The target was a DUF6894 domain-containing protein from Sphingomonas.

Target sequence: MGAAHNRDDPDQARERRTCAFDYRFMRLYLLALFDQSGRIVDHRRLQAASVSLALAHANRRLCSLLKRAGRSRIDPRGRMDVLDENGMPVARVHCRDVLHSMS

Starting minibinder, 94 residues: SDKEERKRLKAEAKRTARLILESDDEEKIKALARRLNALMKEYMDVPVDSDDPDDEKTLRFEAMVEGALESGGDLEEFALTEEGREFLEELVSV

All structures and outcomes here were predicted by computer, not measured in an assay.

In round 1, introducing D to E at position 54 was predicted to leave binding about intact. The binder's D54, in a loop, had formed a salt bridge with the target's R44. Glutamate kept the negative charge on a longer side chain but only grazed that arginine, which suggested that this bridge contributed little. The starting design remained the current lead.

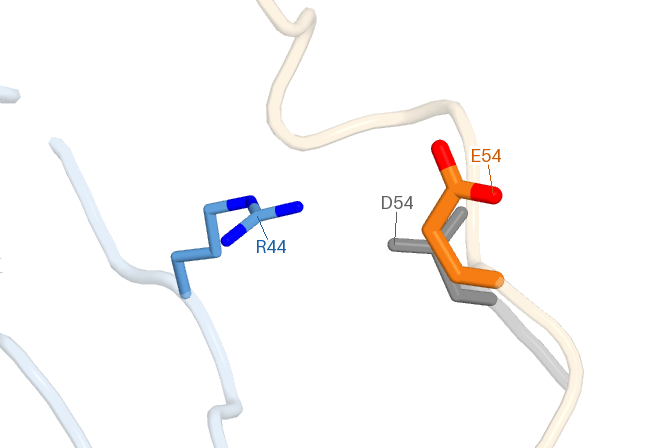
D to E at position 54 beside target R44, with the old side chain in gray, the new one in orange and the target in blue. Here and below, any dashes link polar atoms that lie close in one sampled model; the text follows the consensus of the predictions, so the two can differ.

Round 2 changed M to F at position 64, which greatly weakened predicted affinity. M64, in the binder's third helix, had rested against the target's Y23. Phenylalanine reached both Y23 and F21 of the target, but the binder shifted, its S50 left target H43, and its E86 lost a backbone hydrogen bond to Y23. In these surroundings, the rigid ring may not have fitted where flexible methionine had. The change was dropped.

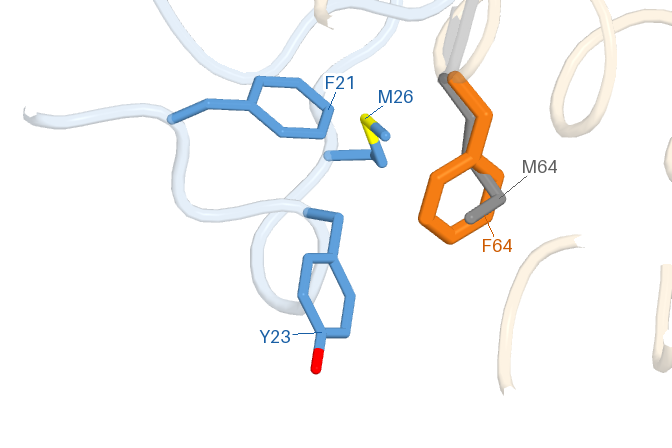
M to F at position 64, with target F21, Y23 and M26.

In round 3, the binder bearing P to E at position 47 was predicted to hold the target less well than the current lead. The loop proline had lain against target R68, and glutamate kept that contact while adding a salt bridge. Elsewhere, binder E66 gained a hydrogen bond to the backbone of target H57, while binder S50 lost its packing against target H43. Proline restricts the backbone, so a looser loop may have cost more than the new bonds repaid. P47 was retained.

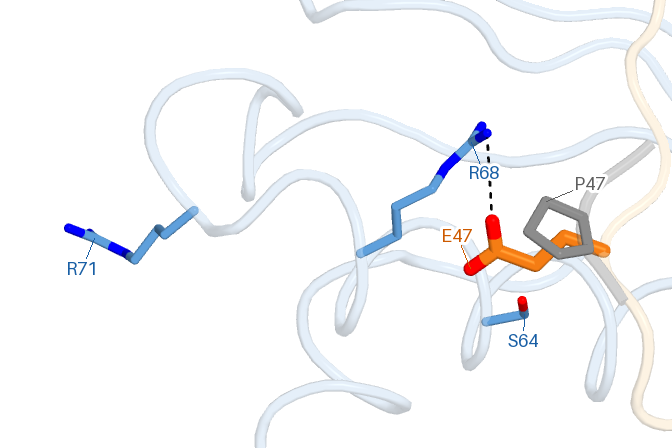
P to E at position 47, with target S64, R68 and R71.

Round 4, L to H at position 59, was computed to be a large regression from the current lead. L59, in the binder's third helix, had nestled against target R45 and Q47. The variant could not be placed reliably on the target, so its contacts were unknown. Leucine plausibly covered the nonpolar stretches of those side chains in a way that the flat, more polar histidine could not. The change was discarded.

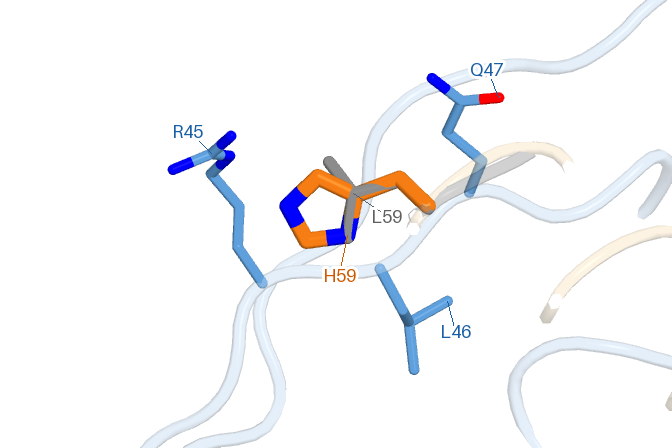
L to H at position 59, with the variant laid onto the earlier design's pose beside target R45, L46 and Q47.

In round 5, the predicted effect of A to G at position 63 on binding was favorable. This alanine in the third helix had pressed against target M26 and Q47, whereas glycine only brushed them and nearby F21. Meanwhile, the binder's R60 gained packing against M26. Glycine usually destabilizes a helix, but removing the methyl group may have let this one settle more comfortably against the target. The variant became the current lead, and G63 was carried forward.

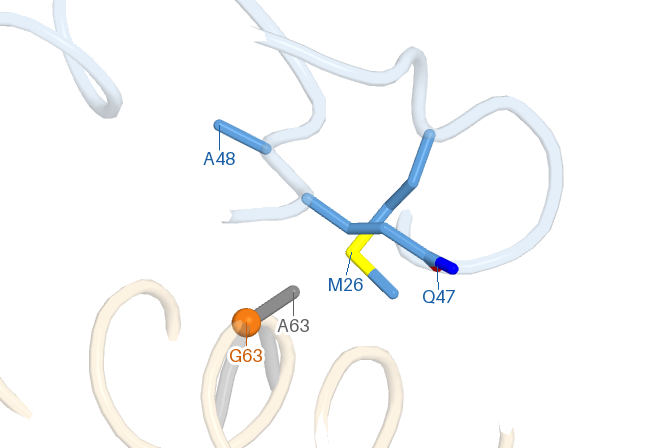
A to G at position 63, with target M26, Q47 and A48.

In round 6, E to H at position 56 was strongly unfavorable for predicted binding. In the current lead, this third-helix glutamate formed a salt bridge with target R45 and a hydrogen bond to target Q47. Histidine found no lasting partner, the binder moved, and the bridge between binder D54 and target R44 disappeared. The contacts did not reveal whether the cost came from losing glutamate or from accommodating histidine. E56 was kept.

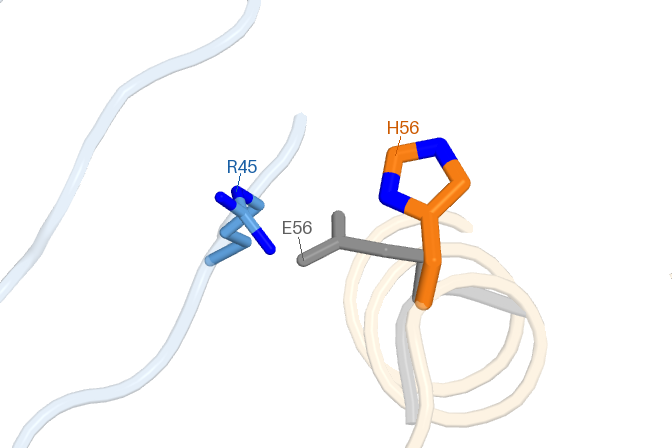
E to H at position 56, with the old binder laid onto the new pose beside target R45.

In round 7, introducing R to K at position 60 left modelled binding essentially intact. The binder's R60, in the third helix, had hydrogen-bonded to the backbone of target Y23 and leaned on target M26. Lysine made only glancing contact with those residues and target Q47, while binder M64 took up packing against M26. That new contact may have offset the loss, or the arginine's contacts may have mattered little. The current lead stood.

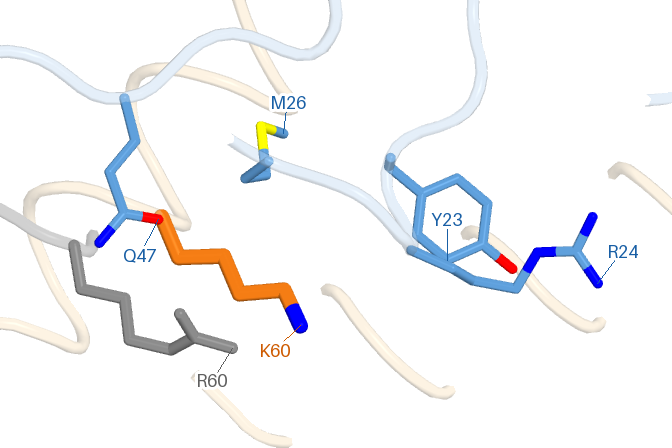
R to K at position 60, with target Y23, R24, M26 and Q47.

Round 8 changed E to F at position 66, which improved predicted affinity. From the third helix, glutamate had touched target H57 and formed a salt bridge with target R60. Phenylalanine lay across the target's A56, H57 and R60, whose methyl group, ring and long side chain probably made a good surface for an aromatic residue.

Target R60 also exchanged partners. It lost its bridge to binder E70 and gained one to binder D45, while binder M44 went from packing against it to binding it through a backbone hydrogen bond. The arginine thus still had a countercharge, which may have eased the substitution. This design, carrying G63 and F66, became the current lead.

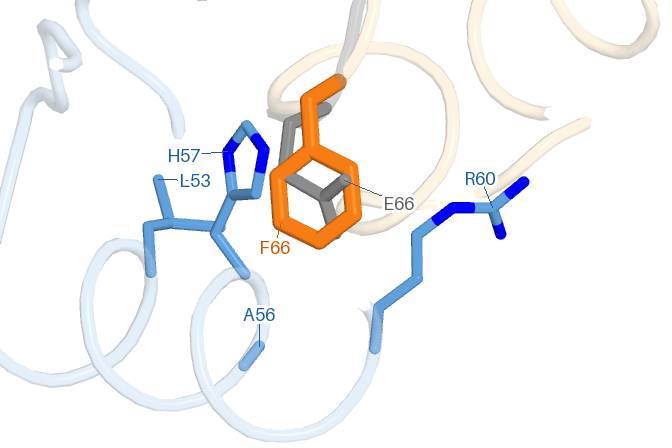
E to F at position 66, with target L53, A56, H57 and R60.

In round 9, the binder bearing M to F at position 64 was predicted to hold the target about as well as the current lead. Methionine had contacted target Y23, and the ring added target M26. Binder D52 and P53 gained backbone hydrogen bonds to target R44, as did binder D54 to target R45. However, binder D54 and E62 lost their bridges to R44, and binder R60 lost its bond to the Y23 backbone.

The change was not kept, but it no longer carried the heavy penalty of round 2. Presumably G63, F66 or both had made the ring easier to accommodate.

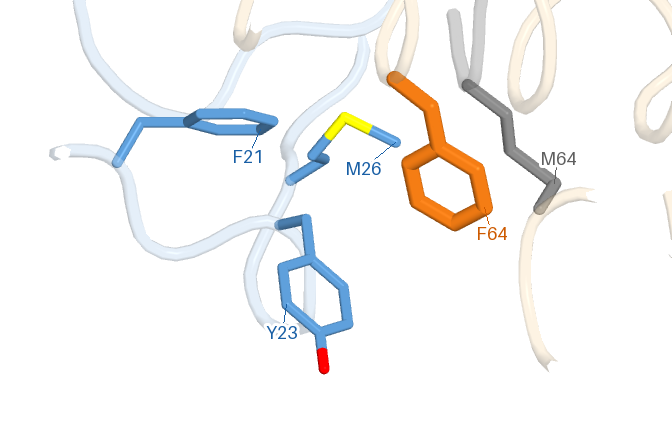
M to F at position 64, shown beside target F21, Y23 and M26.

Round 10, G to Y at position 67, gave no real difference from the current lead in computed binding. This third-helix glycine had scarcely reached target F21 and L53, whereas tyrosine packed against target Y23 and L53. Binder M44 regained packing against target R60, binder D49 bridged to target R68, and binder D52 made a backbone hydrogen bond to target R44. In exchange, binder D54 lost its bridge to R44, and the binder's R60 and E90 lost their packing against target M26 and Y23, respectively. Gains and losses apparently balanced, and G67 stayed.

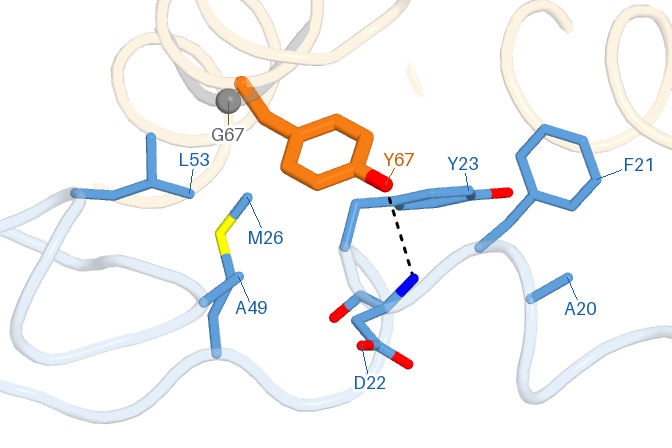
G to Y at position 67, with target residues including F21, Y23, M26 and L53.

In round 11, the predicted effect of E to F at position 56 on binding was neutral. The salt bridge to target R45 gave way to a light touch on target Q47, so the bridge appeared dispensable in this design. Loss of charge alone was therefore a doubtful explanation for round 6, although histidine had been tried before F66 was present. The current lead was unchanged.

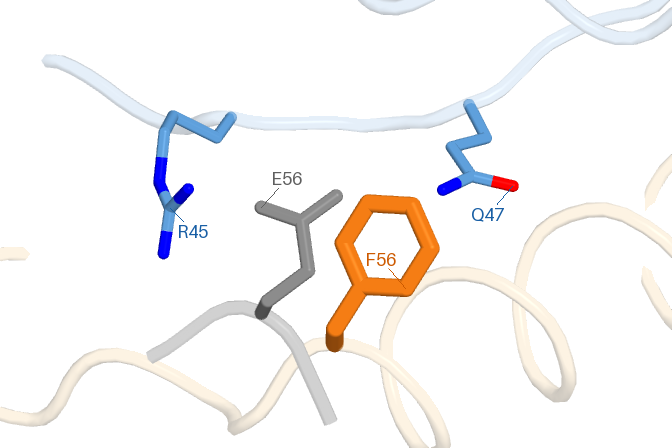
E to F at position 56, with target R45 and Q47.

In round 12, E to I at position 62 was highly unfavorable for modelled binding. E62, in the binder's third helix, had formed a salt bridge with target R44 and rested against target H57. No dependable arrangement of the complex emerged for the variant. Isoleucine offered the arginine no polar partner, and its branching near the backbone was less suited to a helix, so either property could have contributed. The change was rejected.

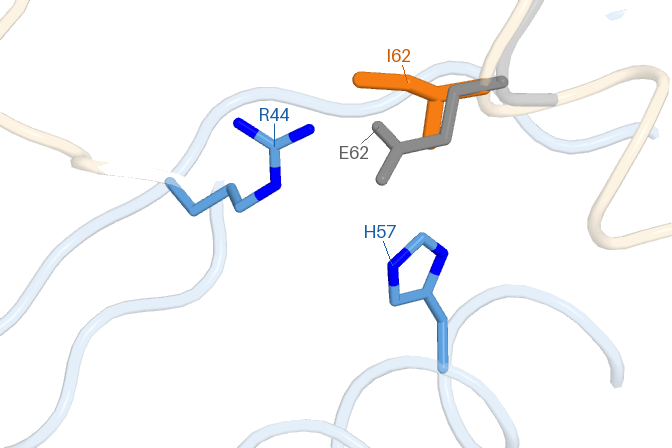
E to I at position 62, with the variant laid onto the earlier design's pose beside target R44 and H57.

In round 13, introducing E to M at position 70 was predicted to leave binding much as it was. This third-helix glutamate had lain against target L53 and A56, and methionine kept only the L53 contact. A more hydrophobic side chain brought no evident benefit, even beside nonpolar target residues. E70 remained in the current lead.

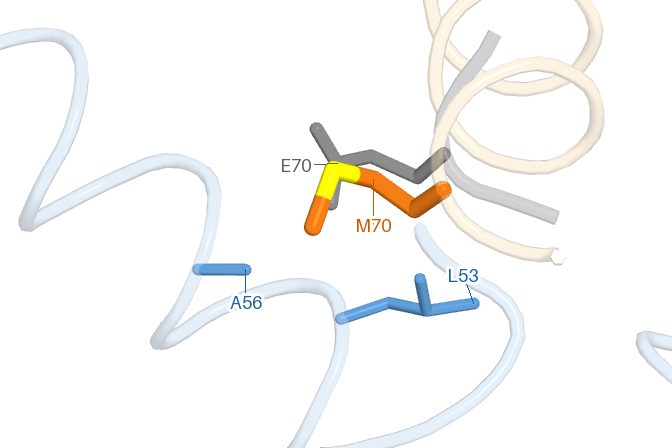
E to M at position 70, with target L53 and A56.

Round 14 repeated D to E at position 54, which left predicted affinity about the same. The loop again gave up its salt bridge to target R44, and this time glutamate skimmed target R45. Together with round 1, this suggested that the bridge was expendable both before and after the changes in the third helix. The change was not carried forward.

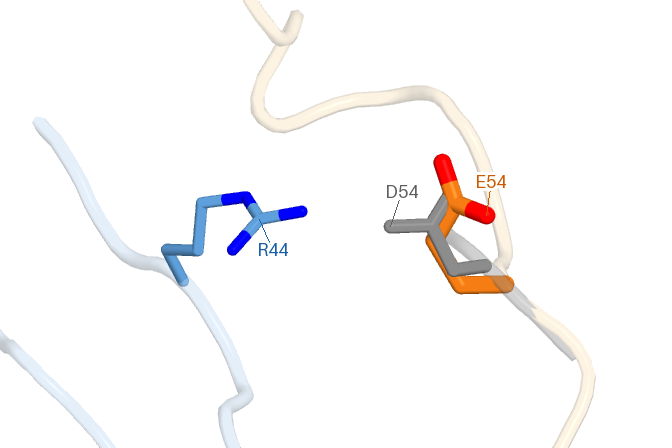
D to E at position 54, with target R44.

In round 15, the binder bearing E to V at position 90 was expected to stick to the target about as well as the current lead. Both side chains packed against target Y23 from the fifth helix, so that contact seemed not to require a charge. Binder R60 lost its hydrogen bond to the Y23 backbone, again with no clear net cost. E90 was retained.

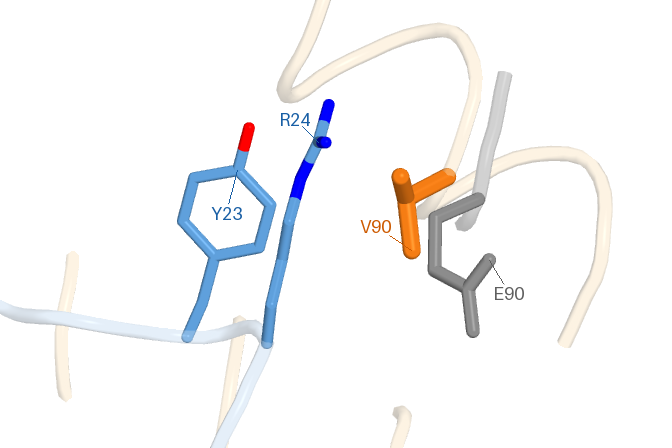
E to V at position 90, with target Y23 and R24.

Round 16, E to I at position 86, was computed to be roughly level with the current lead. Glutamate and isoleucine alike made only faint contact with target Y23 and R24. This fifth-helix position probably lay too near the edge of the interface for the difference to matter, and the change was set aside.

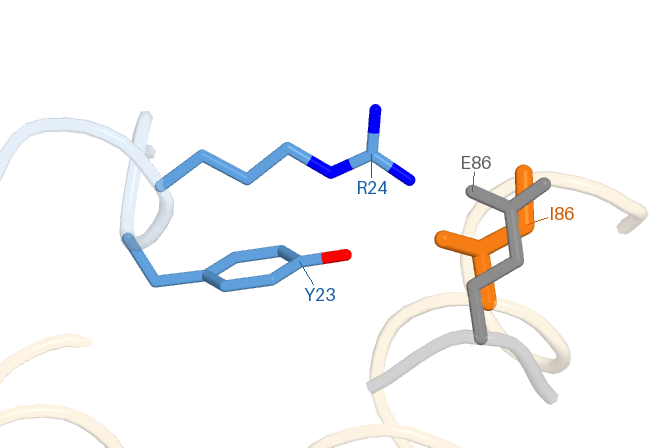
E to I at position 86, with target Y23 and R24.

In round 17, the predicted effect of E to L at position 62 on binding was severely detrimental. Where glutamate had engaged target R44 and H57, leucine left the binder without a trustworthy placement. Because leucine is well suited to helices, isoleucine's branching could not account for both results at this position. A likelier shared cause was the replacement of an acidic group by hydrocarbon beside those polar target residues. E62 was kept.

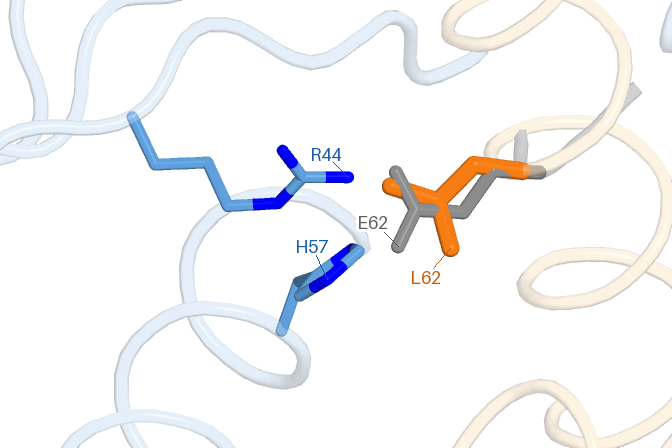
E to L at position 62, with the variant laid onto the earlier design's pose beside target R44 and H57.

The best design overall came from round 8 and combined A to G at position 63 with E to F at position 66. Its predicted binding was far better than that of the start, and its interface was modelled with confidence.

Final sequence: SDKEERKRLKAEAKRTARLILESDDEEKIKALARRLNALMKEYMDVPVDSDDPDDEKTLRFEGMVFGALESGGDLEEFALTEEGREFLEELVSV

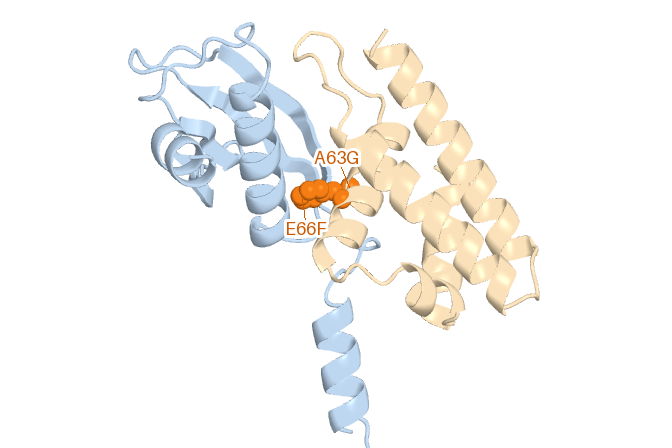
The whole final complex, with the target in pale blue, the binder in pale orange and the side chains that differ from the start as orange spheres.

Against this target, the predictions favored an interface carried by the binder's third helix. They favored leucine at 59 against target R45 and Q47, glutamate at 62 beside target R44 and H57, glycine at 63 near target M26 and Q47, and an aromatic phenylalanine at 66 across target A56, H57 and R60. In the preceding loop, proline at 47 was preferred to glutamate, despite the salt bridge that glutamate offered. Binder positions 54, 60, 67, 70, 86 and 90 tolerated the substitutions tried but gained nothing clear from them.

The predictions argued against histidine at binder positions 56 and 59 and against aliphatic side chains at 62. The preference for glutamate there seemed to involve more than its salt bridge, which was lost in round 9 without net harm. At 64, methionine was the safer choice, since phenylalanine was tolerated only in the design that already carried G63 and F66.